Side-chain swaps in a minibinder against a Thermoprotei class II aldolase/adducin domain

The target was the N-terminal class II aldolase/adducin domain from Thermoprotei: MYDDLKKKVVEVMKFMEQHELNYGRSGNVSIRIQDTGHILITPTGVKKSALAEDDIAVVDLSGKTIEGKRKPSVEMPLHLAIYKNYDYINAVIHAHGIYSTALAVAREPLPPLVEEMVSLTGGDVKVAEYAPSGTDELAENAVKALHERKAVLLANHGIVACGETIDEALEILVLVERISKVYILSKVAGVPKVLPFESLEKQVQDFRKRIKRNSA

The starting minibinder had the sequence: HNFSSSEEIAELVEEIMQMVAEIKQNGGGEDAKKELRSKIAQLAVLAMEHGKANQAELRDLMIQLQEIAEDGEMDPEEIMRLLRKIMEVVSKH

Co-folded model of the target and the binder:
């Protein structure tokens, strides 16, 4: 059931492994099906190279298993909390990119540095307060810090990227990881400067109009 | 978002004013100027999220503040003057 979307989840997980956006058994991906309210989510404890479509769990918003052989990711509370609080989000990716994790460890938000990032994510990328993995506290902190953006850093942990589709969520993950690298390097090269206020304001207004239209 | 109220902006403006006063009194090293630029960037985010009632005045003041923050000299008196005007604008609304 949902075979095409399960395939996309597996492809995104493999892409993340190939591009150093995860390490070990970390990282998780979910898709929300608007029509049913069902959520496709990666399982816990499966090696990325061995992940298959049949390993993808189907759950409801309460976390009850609808279909699947394997337990959902231990980070399922994080994914569900985002879906419950953000109607325009239908894909959630939790990843461990090198540069975004460096900012998360430093507890440093990613400022609004380039127009495309602001346009896609809705502003700066904030840092959620630390909480242990898999807890409701982490999920609550992430929802608060997401702050109507499509990306958030998790203190001492990694990044969450969101989208209206899985393709958008992946695009945002890749972009935020790249701009995290740019930010870190710009501090070495000189003093990073954020977008001029007019450009920042315009990009955020355009983002907000877009998510309002698509939520209808 | 329910936050980015005039009160949140005012609190950050007060924090920045304190930083500017310290730079003015003790001299500003590169680290102090870097921190100040970071806080002004945070203020820019809050100001654009705050939104609408006083947007023309707030916008003009934020443009001027960013320009001065990016200036190598970062004149503390000009920054303080702009911050006071921002405080006035958000206090009216």
């Amino acid at each position: 059931m949902y075979d095409d979307l399960k395939k996309k989840v597996v492809e995104v997980m493999k892409f993340m492994e190939q591009h150093e956006l995860n390490y070990g058994r970390s990282g998780n991906v979910s898709i929300r099906i608007q029509d049913t309210g069902h959520i496709l989510i990666t399982p816990t404890g499966v090696k990325k190279s061995a992940l298959a479509e049949d390993d993808i769990a189907v759950v409801d918003l309460s976390g009850k298993t609808i279909e699947g052989k394997r337990k959902p990711s231990v980070e399922m509370p994080l994914h569900l909390a985002i879906y419950k609080n953000y109607d325009y989000i239908n894909a959630v990716i939790h990843a461990h990119g090198i540069y975004s994790t460096a900012l998360a460890v430093a507890r440093e938000p990613l400022p609004p540095l380039v127009e495309e990032m602001v346009s896609l994510t809705g502003g700066d990328v904030k840092v959620a307060e630390y909480a242990p993995s898999g807890t409701d506290e982490l999920a609550e902190n992430a929802v608060k810090a997401l702050h109507e953006r499509k990306a958030v850093l998790l203190a001492n942990h990694g990044i969450v990227a969101c989208g209206e589709t899985i393709d958008e969520a992946l695009e945002i993950l890749v972009l935020v990881e790249r701009i995290s690298k740019v930010y870190i390097l710009s501090k070495v090269a000189g003093v990073p400067k954020v977008l001029p206020f007019e450009s920042l304001e315009k990009q955020v207004q355009d983002f907000r109009k877009r998510i309002k239209r698509n939520s209808a | 978002h329910n936050f980015s109220s005039s009160e949140e902006i005012a609190e950050l403006v007060e924090e920045i004013m304190q930083m500017v006063a310290e730079i003015k009194q003790n001299g500003g090293g590169e680290d102090a100027k870097k921190e100040l630029r970071s806080k002004i960037a945070q203020l820019a985010v809050l100001a654009m999220e705050h939104g609408k009632a006083n947007q023309a005045e707030l916008r003009d003041l934020m443009i001027q503040l960013q320009e001065i923050a990016e200036d190598g000299e970062m004149d503390p008196e000009e920054i303080m003057r702009l911050l006071r005007k921002i405080m006035e604008v958000v206090s009216k609304h």

All structures and binding effects described here were computed, and none was measured.

Adding H1L/Q66M to the starting design, the first parent, was predicted to weaken binding. Binder H1 had only grazed target H147, whereas Q66, in helix 3, had hydrogen-bonded to the backbone of target L195 and F197 and rested against P196 and F197. The candidate could not be placed reliably on the target. Methionine cannot reproduce an amide's hydrogen bonds, which made Q66M the likelier cause, although the swaps were not separated.

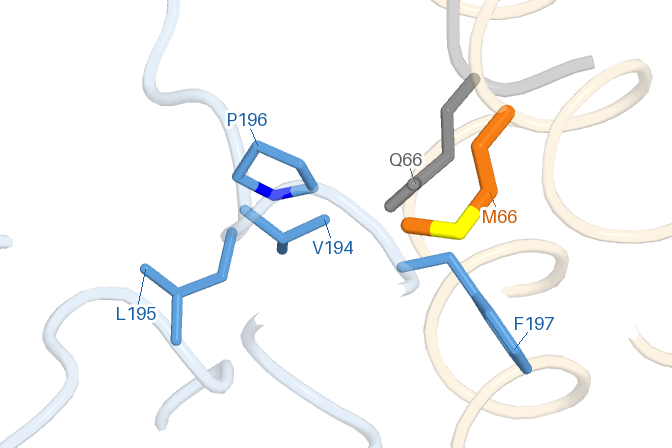
Q66M beside target V194, L195, P196 and F197, with the old side chain in gray, the new one in orange and target residues in blue. Here and below, any dashes link polar atoms that lie close in one sampled model; the description keeps to bonds found in a majority of the models.

Candidate E30N showed essentially no change in computed affinity. Neither glutamate nor asparagine at this helix 2 position kept a lasting contact with the target, so the charge apparently mattered little. The parent was retained.

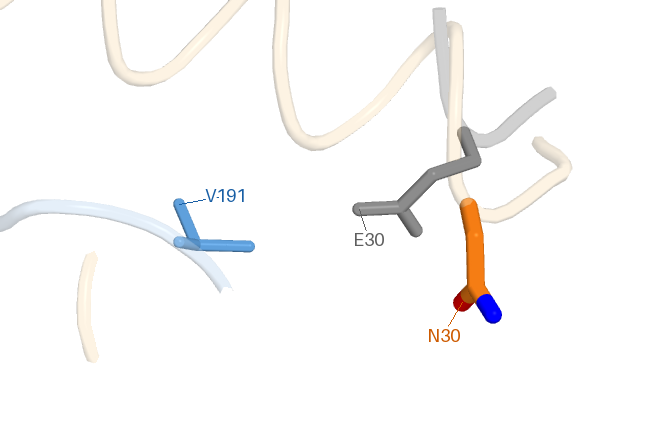
E30N near target V191.

In terms of predicted binding, N2S/A10I/V13I was also about level with the parent. All three positions lay in helix 1 and did not engage the target before or after the swaps, which were not kept.

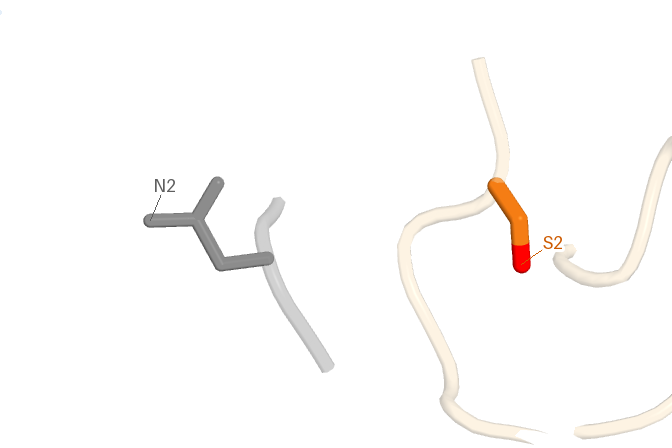
N2S, with the old binder laid onto the new pose and no target residue close enough to draw.

With Q66I, the binder was expected to hold the target less avidly. This swap alone was enough to leave the pose uncertain. Isoleucine offers hydrophobic bulk but no polar group for the backbone of target L195 and F197, suggesting that the glutamine's hydrogen bonds helped to fix the binder in place.

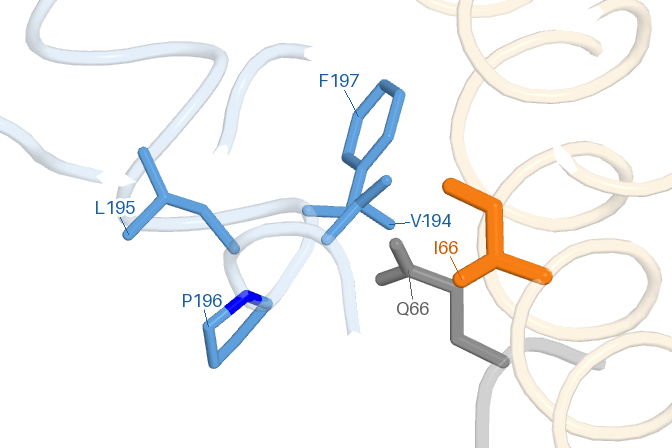
Q66I beside target V194, L195, P196 and F197.

Introducing A47G/Q66L was predicted to loosen binding, and again no dependable pose emerged. Binder A47, in helix 2, had touched target F197, and glycine removed its methyl group. That loss may have contributed, but every hydrophobic replacement for Q66 had now given the same result, and the starting design remained the parent.

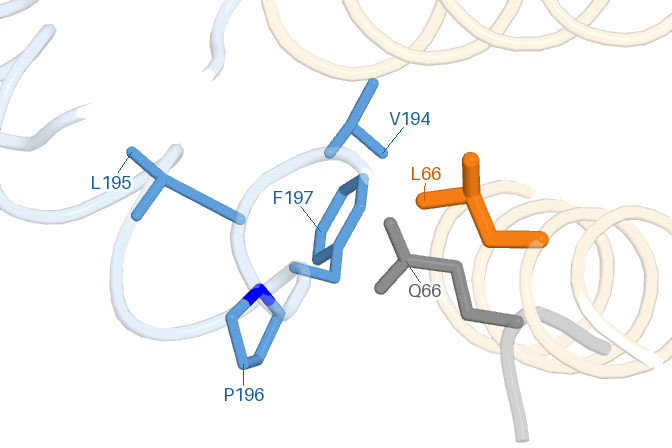
Q66L beside target V194, L195, P196 and F197.

Candidate M48I gave a gain in computed affinity and became the parent. Isoleucine, in helix 2, covered the same target residues as methionine: F197, L200, E201 and V204. Its shorter, less flexible side chain may have fitted this largely hydrophobic helical face more snugly. The pose also shifted, bringing binder E8 into a hydrogen bond with target H147 and binder A41 against target P112. Binder V45, A47 and I63 lost touch with target D124, F197 and E198, respectively.

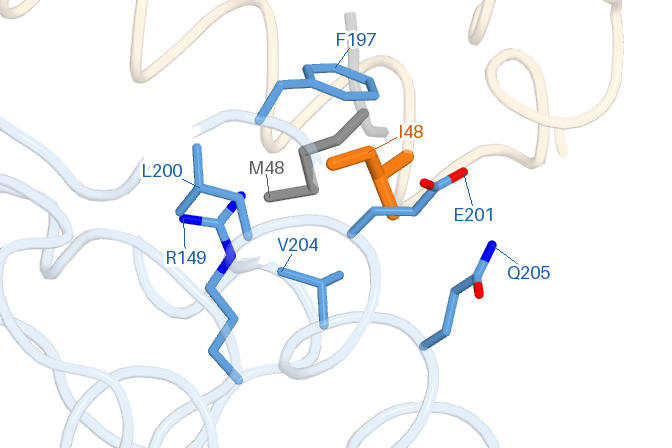
M48I among target R149, F197, L200, E201, V204 and Q205.

For A41Q/E49K, in helix 2, modelled binding was severely impaired. Binder E49 had formed a salt bridge with target R149. Lysine retained the hydrogen bond to target H147 and paired with E148, but put a positive charge next to R149. At binder position 41, glutamine kept alanine's contact with target V194 and lost the one with P112. Repulsion or crowding could have explained the loss, which a new hydrogen bond from binder Q42 to target K126 did not offset. Both swaps were dropped.

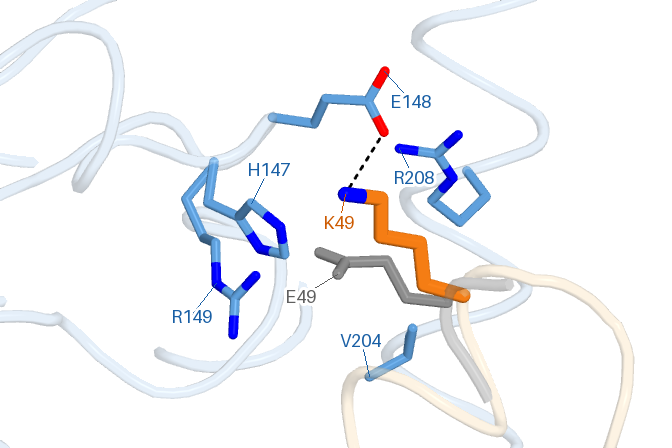
E49K among target H147, E148, R149, V204 and R208.

With V45T, the binder was expected to bind far less avidly, and its position on the target became uncertain. Binder V45, in helix 2, had lain against target G123. Threonine is nearly the same shape but exchanges a methyl for a hydroxyl, so the likely cost was burying a polar group without a good partner. The valine stayed.

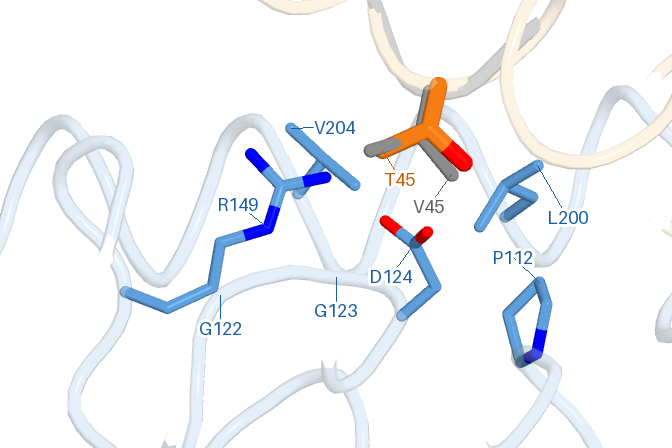
V45T among target P112, G122, G123, D124, R149, L200 and V204.

Adding R37H/E49Q was predicted to tighten binding, and both swaps passed into the next parent. In helix 2, R37 had only brushed target V191, whereas histidine settled against K193 and V194. Binder Q49 gave up the salt bridge but hydrogen-bonded to target R149 and to both the side chain and backbone of H147, while still touching R208. An amide can donate and accept hydrogen bonds without the repulsion that lysine brought, which plausibly suited this site. Neither swap could be credited alone, and binder Q66 lost its bond to the target F197 backbone.

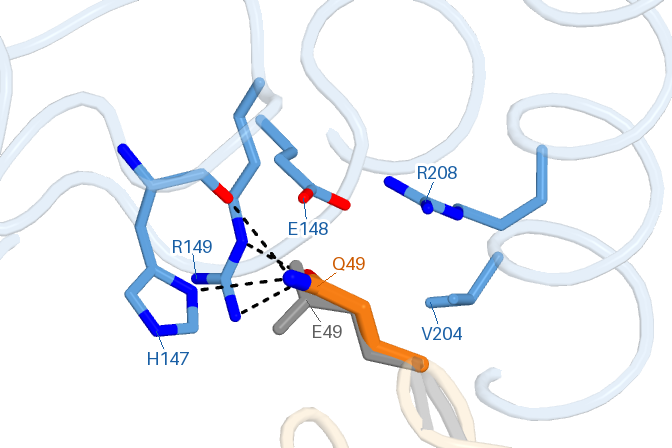
E49Q among target H147, E148, R149, V204 and R208.

Candidate K33L showed a loss in computed affinity and was set aside. Neither residue at this helix 2 position contacted the target consistently, so direct interactions did not explain the result. The effect may have been indirect, since binder K34, H37 and V45 drew away from target V191, V194 and P112, respectively.

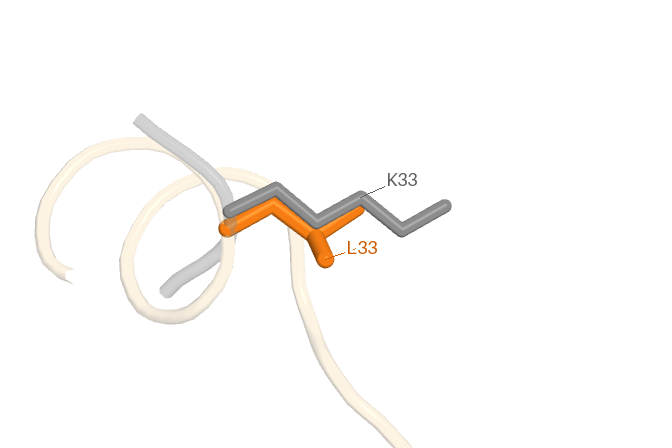
K33L, with no target residue close enough to draw.

The predicted binding of K34Y/A53Y/R59M was greatly impaired. In helix 2, binder Y34 traded lysine's contact with target V191 for packing against Y183 and P192 and a hydrogen bond to Y183. In the loop after that helix, Y53 lost alanine's faint contacts with target F197 and E201. In helix 3, M59 still touched target F197 but could not keep arginine's salt bridge to E201. That bridge was a plausible source of the loss, though no swap was isolated and none was kept.

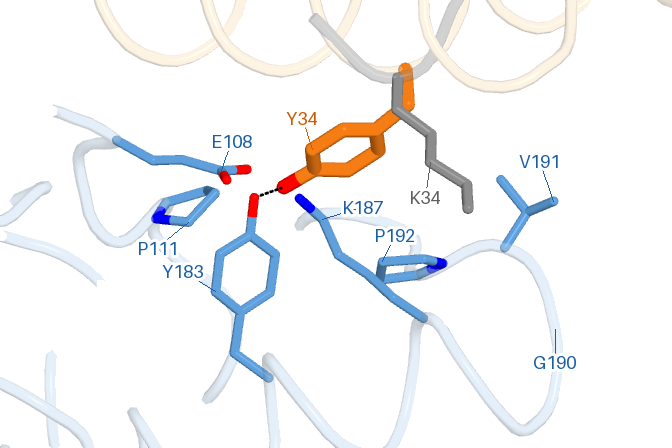
K34Y among target E108, P111, Y183, K187, G190, V191 and P192.

With E30M, the binder was expected to bind much as before. Methionine, like glutamate, merely skimmed target V191. As with the earlier asparagine, this peripheral position seemed indifferent to the change, and the parent stood.

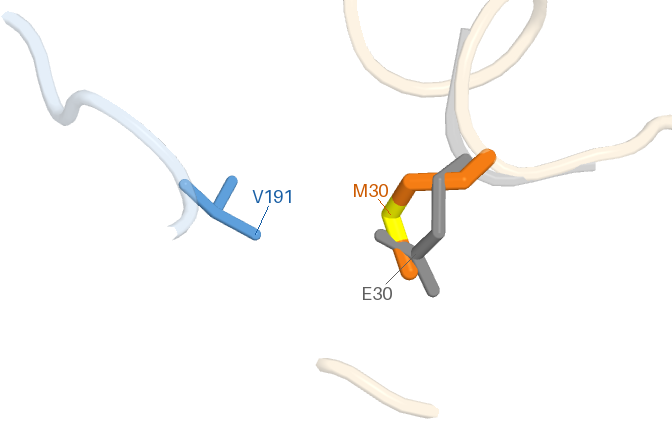
E30M near target V191.

Introducing A53G/E70D was predicted to weaken binding sharply. Glycine removed the binder loop's light contact with target F197 and E201. In helix 3, D70 made a backbone hydrogen bond with target K193, which E70 had hardly reached, and binder Q66 recovered its bond to the target F197 backbone. The contacts therefore did not account for so large a loss. Greater loop flexibility and aspartate's poorer helix propensity were possible causes, and the pair was discarded.

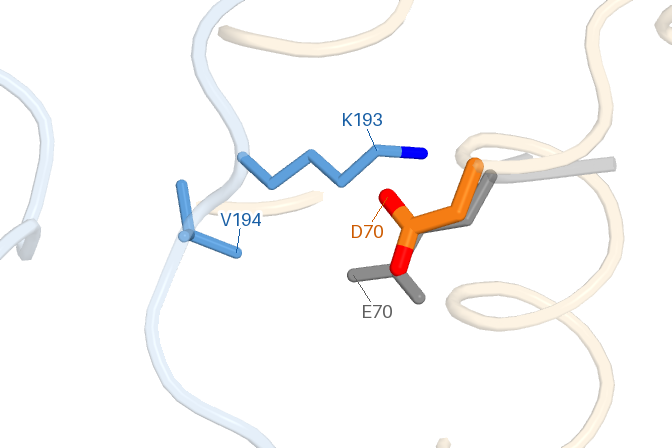
E70D beside target K193 and V194.

Candidate K34T produced a gain in computed affinity and replaced the parent. Lysine had lain against target V191, whereas the compact threonine nestled against Y183, K187 and P192. Removing a long, positive side chain near target K187 may have let helix 2 seat more comfortably. Binder H37 gained a hydrogen bond to the target P192 backbone, and binder E30 and S38 met target V191 and P111. In exchange, binder H37, V45 and Q66 gave up packing with target V194, P112 and F197, respectively.

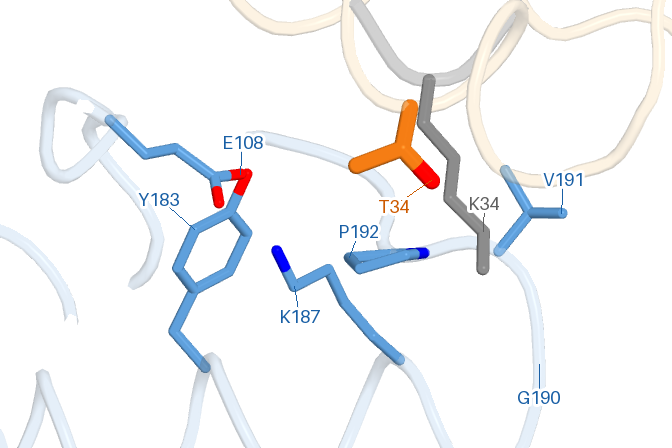
K34T among target E108, Y183, K187, G190, V191 and P192.

For K33L/A41G/A44N, all in helix 2, modelled binding was improved, and the three swaps were carried forward. Binder L33, like lysine, scarcely reached target V191, and N44 kept alanine's contact with target F197. G41 gave up most of alanine's packing with target P112 and V194, yet binder V45 regained P112 and binder Q42 met target D124. Removing the methyl may have let the helix lie closer, but the credit could not be divided, and K33L alone had been unfavorable in an earlier parent.

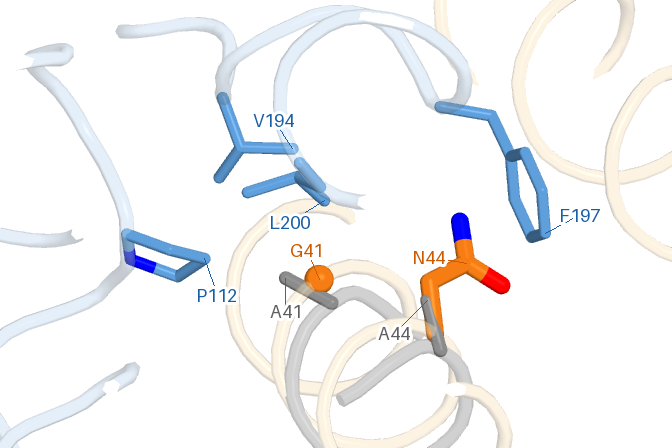
A41G and A44N beside target P112, V194, F197 and L200.

With A53S, the binder was expected to bind about as avidly as the parent. Serine preserved the loop's contact with target F197 and added a hydrogen bond to E201. Such a bond may only have replaced one to water, and the swap was not adopted.

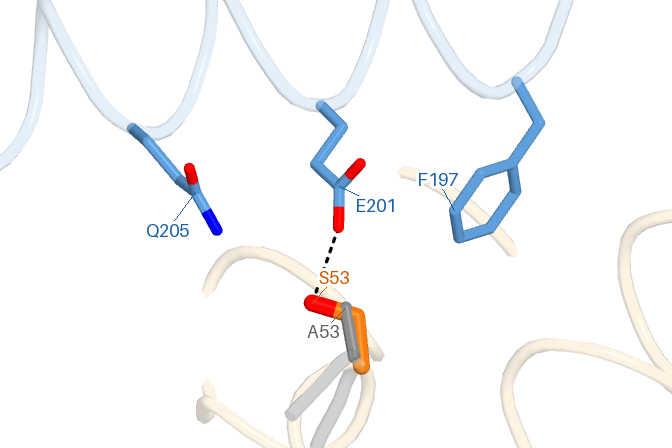
A53S beside target F197, E201 and Q205.

Adding Q42E/V45T was predicted to make binding weaker. Binder E42, in helix 2, formed a salt bridge with target K126, but lost glutamine's contact with P109 and placed a negative charge beside D124. Binder V45 had fitted against target P112, G123, L200 and V204, which threonine only grazed, and binder E70 lost a hydrogen bond to the target V194 backbone. The result agreed with that of V45T alone, although the share due to Q42E remained unknown.

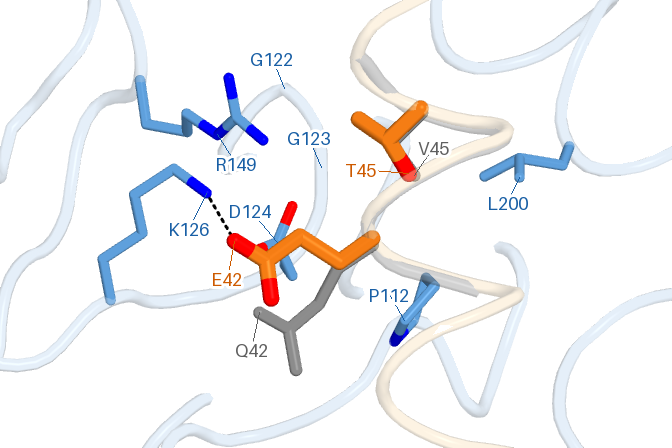
V45T and Q42E among target P112, G122, G123, D124, K126, R149 and L200.

The best design thus combined K33L/K34T/R37H/A41G/A44N/M48I/E49Q. It had a confidently modelled interface and was predicted to bind far better than the starting design. Its sequence was: HNFSSSEEIAELVEEIMQMVAEIKQNGGGEDALTELHSKIGQLNVLAIQHGKANQAELRDLMIQLQEIAEDGEMDPEEIMRLLRKIMEVVSKH

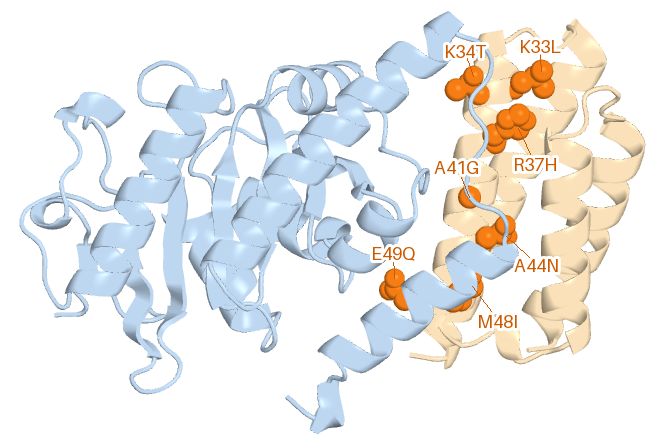
The final complex, with the target in pale blue, the binder in pale orange and side chains that differ from the start as orange spheres.

Overall, the predictions favored branched hydrophobic side chains at the center of the interface: binder V45 against target P112, G123, L200 and V204, and binder I48 against target F197, L200, E201 and V204. Binder N44, A53, R59, M62 and I63 also gathered around target F197, with R59 bridging to E201. Glutamine was favored at binder position 66, where it bonded to the backbone of target L195 and F197, and so was a compact threonine at position 34, beside target Y183, K187 and P192. With less certainty, because they arrived alongside other swaps, the predictions supported histidine at binder position 37 for the target P192 backbone, minimal bulk at 41, and a neutral amide at 49 for target H147 and R149.

The clearest things to avoid were a hydrophobic residue at binder position 66 and a polar threonine at 45. Combined swaps also cautioned against placing like charges beside target R149 or D124, removing the binder's R59 salt bridge, and putting glycine or tyrosine at binder position 53.